The target is a YybH family protein from Pseudomonadota, possibly a single domain of it: MNDHELAKAIERADQAINRRDLIALMDFYEEDATLVIEPGRFARGKKEIATAFEAIFDFFNQSLVVTQRDFHIIEGGGVALVVCNLKLTTEGKASSPVSMERQPTYVFRKSEDGGWRCLIDNSYGVDVLNMRRSMG

The starting nanobody is: EVQLQASGGGLVQPGGSLRLSCAASGISLRHNTLSWYRQAPGKQREVVATIKVDGTTNYQDSVEGRFTISRDMAKNTVYLQMNSLKPEDTAVYFCNARFSIIITVDYWGQGTQVTVSS

This is the structural model for those sequences.
């Protein structure tokens, strides 16, 4: 069971992704947030992040489903690091079916109003160091 | 079902021109980096030309100035215009579409033969 507000925030972001609700999803991010597109390539700021999500939704014909679980949260100095398990699948008649698991890392910043927003969204986690991390 | 259909190859004399086409069905190409590769007998497949989503193009040194990659998103098609063809351009040419936002997916067309010979 994960009662931390950051776990709930990530679950709400997943629900927004699964509904294709970009407006709700952008509330998850800071204005100056960074999304890792792939190792070495980034979307910076909400506008670029929204464009990236539009592209992935369109490419998978609105069939992408994300689920996150097993949240580990480390707070310090108004910032939180979150590590968890992410499952990405496609449902229905996807032209490009996908089923994969990742262990993303997130950095959240606590705003002056006391809310948390995502500053760094890195779905590759430690795999940014090595795209072929040994499965051992 | 996703398919990339490459066409437009053939036999041509040195100095001639050909235009290759690669039409996609089952996906939209507008979010993909699009490339043409070629493979001559006994050689490794090599990239010839690339056009990124933002329209930026890159060419192999040996074809720059002679080949032009372009796309028509209304027809969901990528092209390779090949001018001033040389015998060393003889190869099977392949189109590739790569999507790489969070998830990477590659699609390859079947090859089309280009032969430049007297």

Residues are numbered sequentially along each chain, without an antibody numbering scheme. The site combines a helical face of the target, from Ala52 to Phe60, with neighbouring strands and loops. The nanobody's CDR3 lies against both helix and strands, while CDR1 meets the helix and the loop at target Ser95. All structures and outcomes here are predictions, and experiments might disagree. Each design is compared with the reference, the best design up to that point.

## Design 1

The nanobody takes lysine in place of His31 and valines in place of Phe99 and Ile103. His31 hydrogen-bonds to target Asp58, Phe99 covers target Ala55, Ile56 and Phe59, and Ile103 meets target Ile56, Phe60, Leu88, Val98 and Met100. The design ranks far worse, with no reliable pose. Two smaller side chains probably leave hydrophobic surface uncovered.

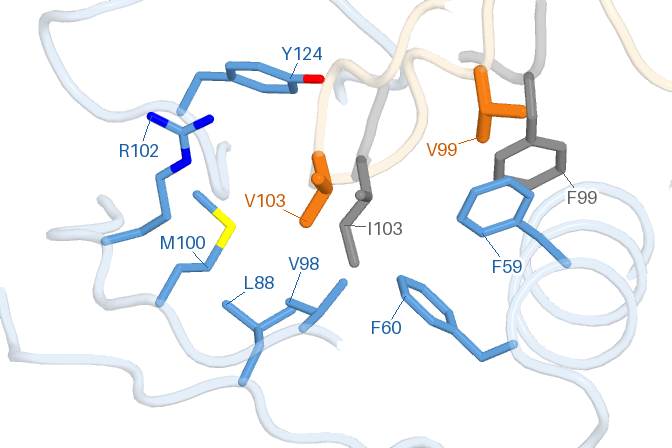
Valines at 99 and 103 near target Phe59, Phe60 and Met100, with old side chains gray, new ones orange and target residues blue. Each close-up shows one of several predicted models, with close polar atoms joined by dashes; a bond that most other predictions lack is treated as absent in the text.

## Design 2

This design has lysine in place of Arg30, valine in place of Phe99 and histidine in place of Tyr107. Arg30 grazes target Asp58, Phe99 lies on the helix, and Tyr107 hydrogen-bonds to target Ser96. It is far inferior by the score and cannot be placed confidently. Losing the Phe99 ring is again a suspect.

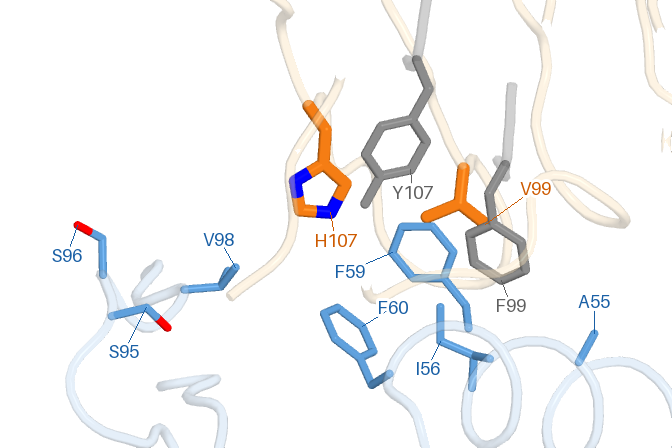
Val99 and His107 with target Ile56, Phe59 and Ser96.

## Design 3

The single mutation is tryptophan in place of Ser100, which hydrogen-bonds to target Glu38 and, through its backbone, Arg41. The modelled interface deteriorates sharply, and the pose becomes uncertain. A bulky indole probably cannot fit this small polar position.

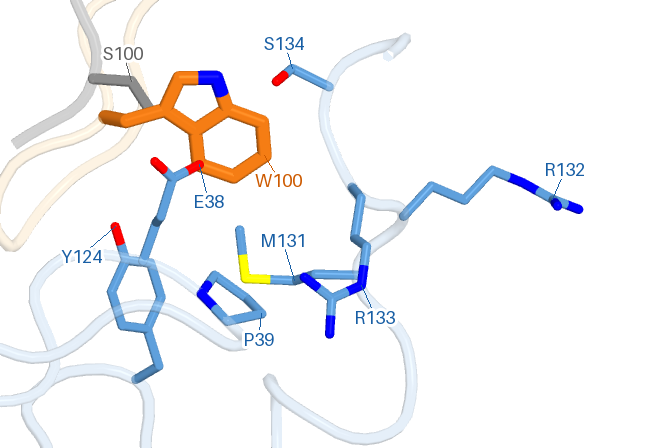
Trp100 with target Glu38, Pro39 and Tyr124.

## Design 4

Isoleucine goes in place of Val105, which rests on target Phe59. The design ranks about the same and is not kept. Ile105 meets target Phe60 instead, and nearby gains and losses appear to cancel.

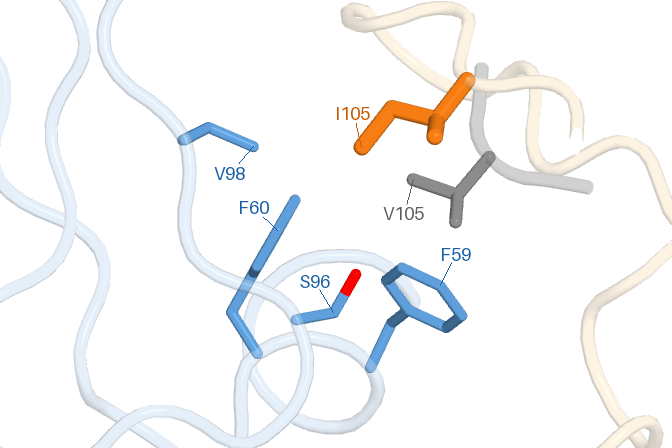
Ile105 with target Phe59 and Phe60.

## Design 5

The mutations are proline in place of Arg30, leucine in place of Ile103 and tryptophan in place of Val105. The old residues respectively brush target Asp58, fill the hydrophobic patch around Met100 and touch Phe59. Binding is far less likely, by the model, and no dependable pose emerges. Crowding in CDR3 or a constrained CDR1 backbone could be responsible.

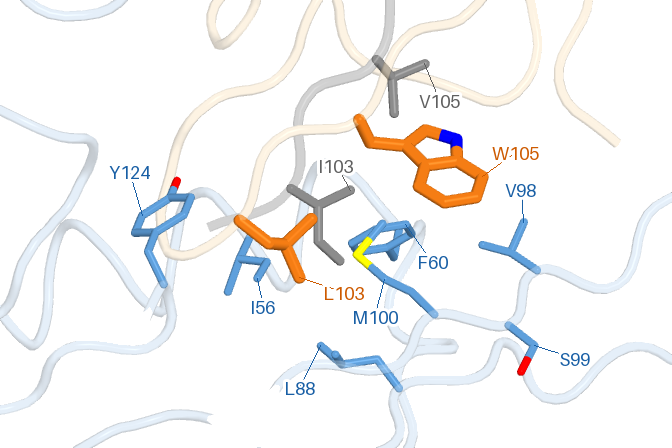
Leu103 and Trp105 with target Phe60, Leu88 and Met100.

## Design 6

Here lysine stands in place of Arg30, aspartate in place of Asn32 and proline in place of Ile103. The first two old residues skim target Asp58 and Phe59, while Ile103 occupies the hydrophobic patch. The design ranks far worse, its placement unresolved. Proline may distort CDR3, and aspartate may be repelled by target Asp58.

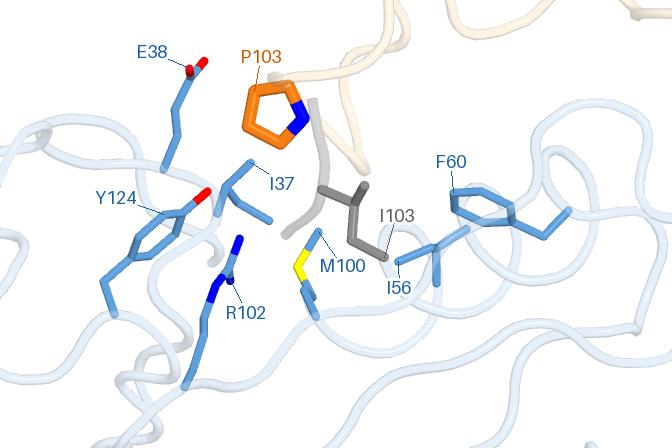
Pro103, laid onto the reference pose, with target Ile56, Phe60 and Met100.

## Design 7

Leucines go in place of Ile101 and Ile102, and valine in place of Ile103. Ile101 touches target Ile37 and Ala52. Ile102 touches target Leu35 and Ile56, and its backbone bonds to Ile37, Arg102 and Tyr124. Ile103 fills the patch.

The result is far inferior by the score. Leu101 shifts from target Ala52 to Ala55 and Ile56, Leu102 keeps the bonds but loses Leu35, and Val103 reaches only Phe60 and Met100. Shape evidently matters even among similar hydrophobic residues.

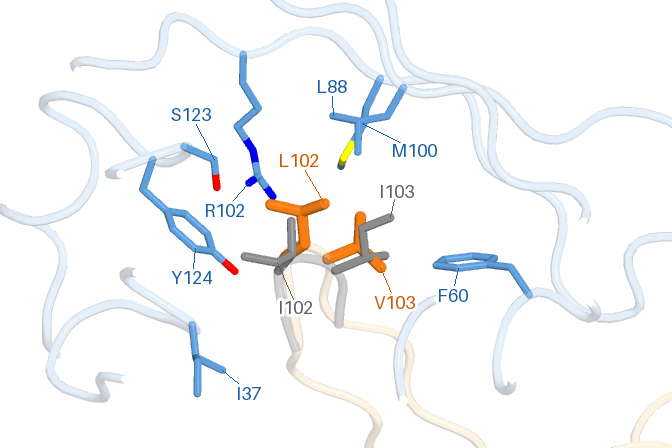
Leu102 and Val103 with target Ile37, Phe60 and Met100.

## Design 8

This design carries leucine in place of Arg30, aspartate in place of Ser100 and methionine in place of Ile103, changing residues that face target Asp58, Glu38 and the patch. The modelled interface deteriorates greatly. Leu30 finds no lasting partner, Met103 misses target Ile56 and Val98, and Asp100 sits close to target Glu38, where like charges probably repel.

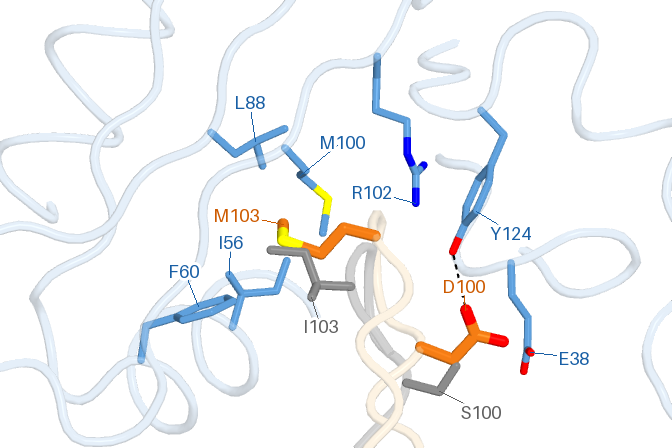
Asp100 and Met103 with target Glu38, Phe60 and Met100.

## Design 9

Histidine in place of Phe99, on the helix, accompanies tryptophan in place of Ile102, against target Leu35 and Ile56. The design ranks far worse and has no trustworthy pose. Histidine may be too polar for the helix, or tryptophan too large beside the strand.

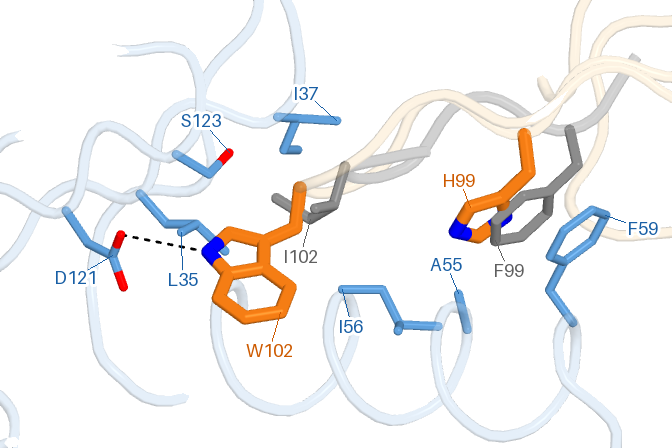
His99 and Trp102 with target Leu35, Ile56 and Phe59.

## Design 10

Lysine is put in place of Asn32, which only grazes target Phe59. The design is less likely to bind, by the model. Lys32 lies against Phe59, but the nanobody's Gly26 loses its bond to target Ser95, and His31 loses target Asp58. The long, charged side chain seems to displace CDR1.

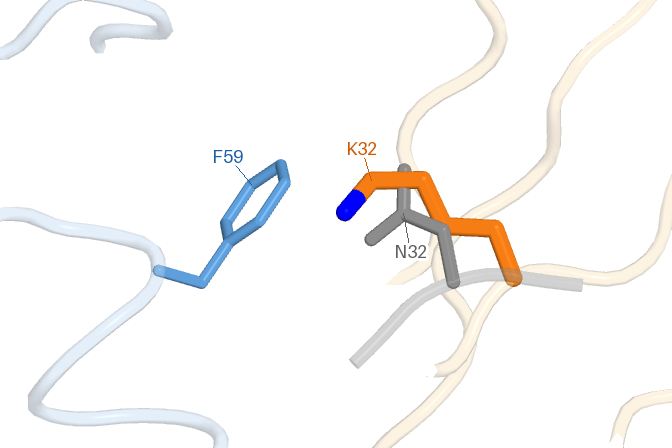
Lys32 with target Phe59.

## Design 11

Asparagine goes in place of Ile27, which has only marginal contact with target Ser95 and Ser96. The modelled interface improves, and this design becomes the reference. Asn27 hydrogen-bonds to target Ser95 and the backbone of Phe59, while Ile103 gains target Leu64. An amide probably suits this polar rim because it bridges loop and helix.

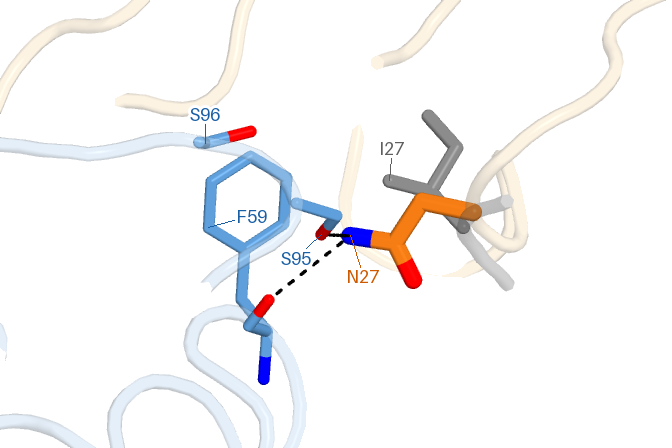
Asn27 with target Phe59, Ser95 and Ser96.

## Design 12

The mutations are leucine in place of Ile102, whose backbone pairs with target Ile37, and proline in place of Ile103, in the patch. The design is far inferior by the score. Leu102 loses the pairing, Pro103 retains only target Leu88 and Met100, and Ser100 loses target Arg41. Proline plausibly bends the loop away from the strand.

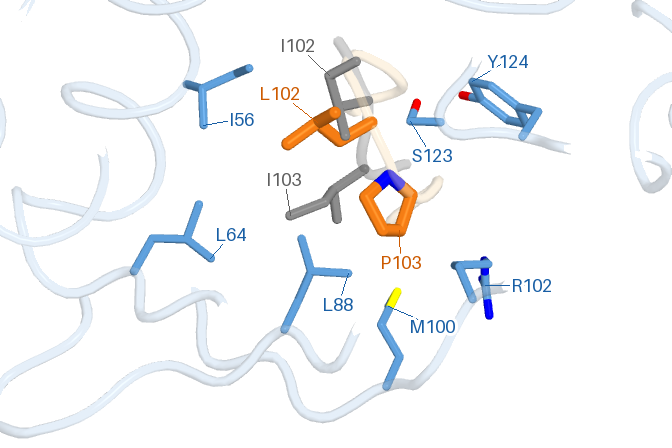
Leu102 and Pro103 with target Ile56, Leu88 and Met100.

## Design 13

Serine goes in place of Arg30, tyrosine in place of Phe99 and leucine in place of Thr104. In the reference, Arg30 forms a salt bridge with target Asp58, Phe99 covers the helix, and Thr104 brushes target Tyr124.

The design ranks far worse. Tyr99 bonds to the backbone of target Ile56 and Leu104 reaches Met131, but both Ser30 and His31 are detached from target Asp58. That loss may outweigh the gains.

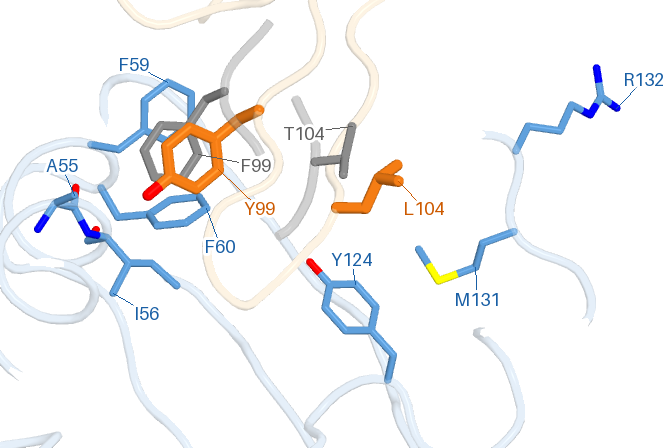
Tyr99 and Leu104 with target Ile56, Phe59 and Met131.

## Design 14

Glutamate in place of Ile101, which touches target Ile37 and Ala52, comes with methionine in place of Val105, now against target Phe59 and Phe60. Binding is much less likely, by the model, and the pose is uncertain. Burying a charge in a nonpolar site is the likelier cost.

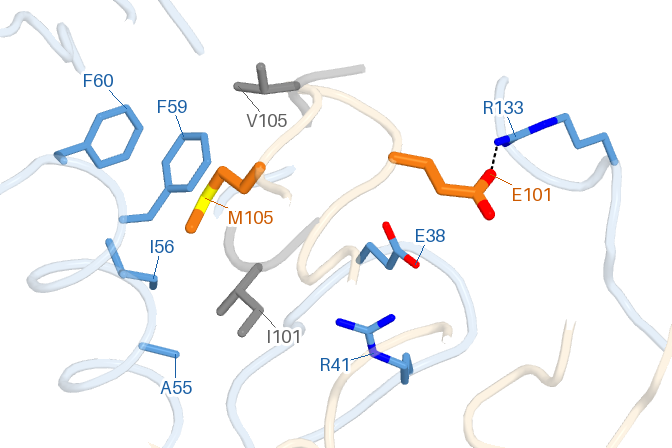
Glu101 and Met105 with target Glu38, Ile56 and Phe60.

## Design 15

The nanobody takes threonine in place of Ile102 and serine in place of Ile103, which together span the target's hydrophobic surface from Leu35 to Met100. The modelled interface deteriorates severely, leaving no convincing pose. Small hydroxyl-bearing side chains presumably cover this surface poorly.

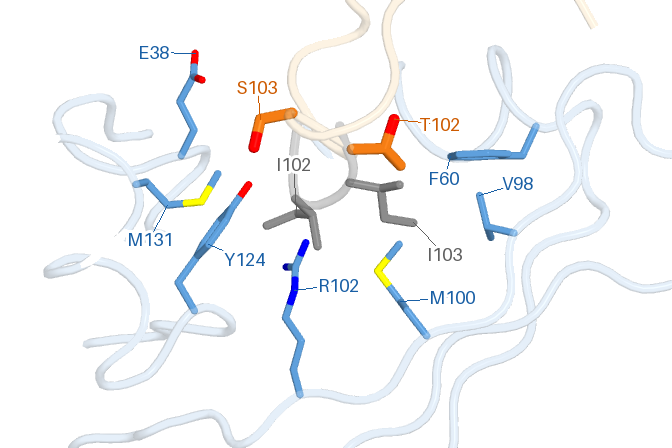
Thr102 and Ser103, laid onto the reference pose, with target Phe60, Met100 and Tyr124.

## Design 16

Methionine goes in place of Ile102, against target Leu35 and Ile56, and leucine in place of Val105, against target Phe59 and Phe60. The design is superior by the score, and both mutations are carried forward.

Met102 adds target Ala52 and Phe53 and keeps the Ile37 pairing, while its other backbone bonding moves to Ser123. Leu105 touches target Phe60 and Met100, and Ser100 now rests on target Glu38 without a hydrogen bond. Longer side chains probably fill the site better, though their separate contributions are unknown.

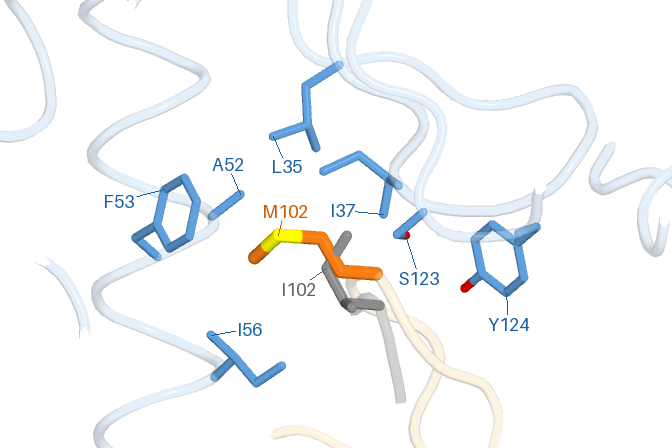
Met102 with target Leu35, Ala52, Phe53 and Ile56.

## Design 17

Leucine is put in place of Gly26, which now scarcely reaches target Ser95. The design is level by the score, so glycine stays. Leu26 meets target Phe59 but Asn27 leaves it for neighbouring residues, apparently an even exchange.

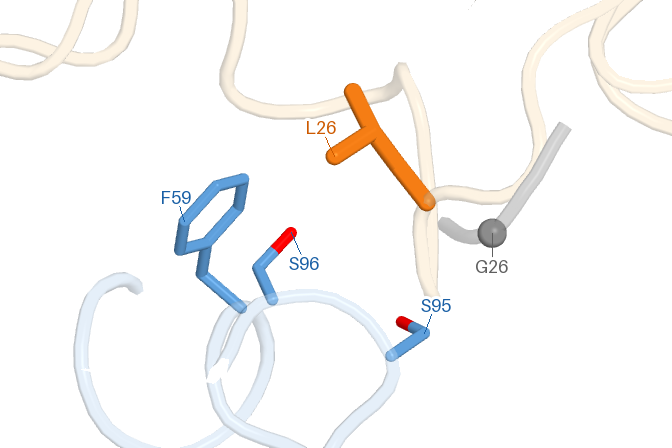
Leu26 with target Phe59, Ser95 and Ser96.

## Design 18

This design has lysine in place of Arg30 and leucines in place of Asn32 and Asn58. Arg30 pairs with target Asp58, Asn32 skims target Phe59, and the nanobody's Asn58, in CDR2, has no stable partner.

The design ranks better and becomes the reference. Lys30 preserves the salt bridge, Leu32 lies on target Phe59, and Leu58 reaches target Met135 and Gly136. Added nonpolar contact is a plausible reason, though no mutation is tested alone.

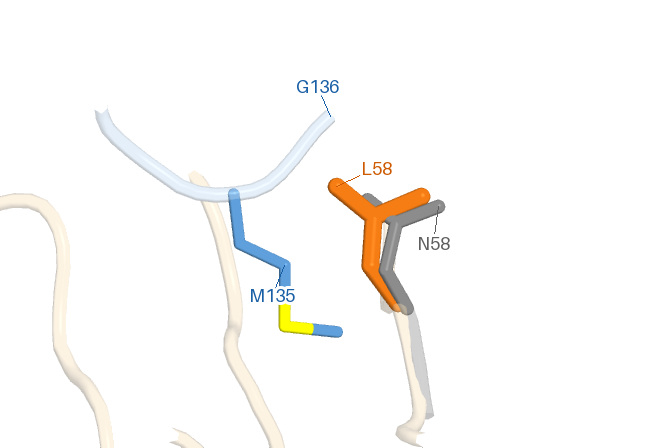
Leu58 with target Met135 and Gly136.

## What the target wants

Design 18 is the best overall, ranking far better than the start, with a confidently predicted interface. It carries Asn27, Lys30, Leu32, Leu58, Met102 and Leu105.

Its sequence is: EVQLQASGGGLVQPGGSLRLSCAASGNSLKHLTLSWYRQAPGKQREVVATIKVDGTTLYQDSVEGRFTISRDMAKNTVYLQMNSLKPEDTAVYFCNARFSIMITLDYWGQGTQVTVSS

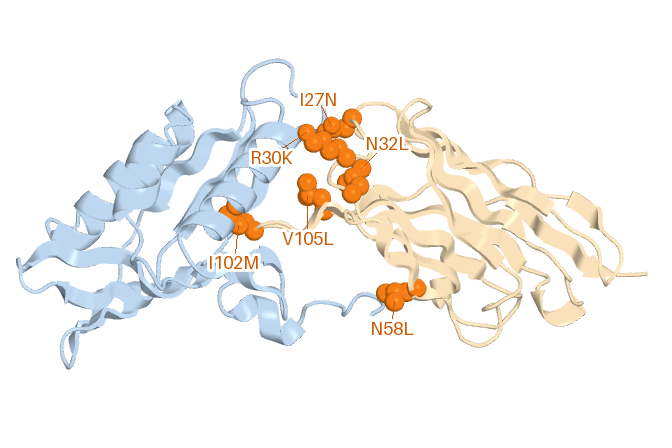
The final complex, with target pale blue, nanobody pale orange and side chains that differ from the start as orange spheres.

The predictions favor a closely fitted hydrophobic CDR3: phenylalanine at 99 on the helix, isoleucines at 101 and 103, methionine at 102 with its backbone paired to target Ile37, and leucine at 105. Every design altering Phe99 or Ile103 ranks far worse, although always alongside other mutations. Position 100, beside target Glu38, appears to need a small, uncharged residue.

Around this core, the model favors asparagine at 27 for hydrogen bonding, a positive charge at 30 and histidine at 31 facing target Asp58, and leucines at 32 and 58 against target Phe59 and Met135. It disfavors bulk or negative charge at 100, lysine at 32, and combinations that put polar residues, proline or shorter side chains into the hydrophobic core.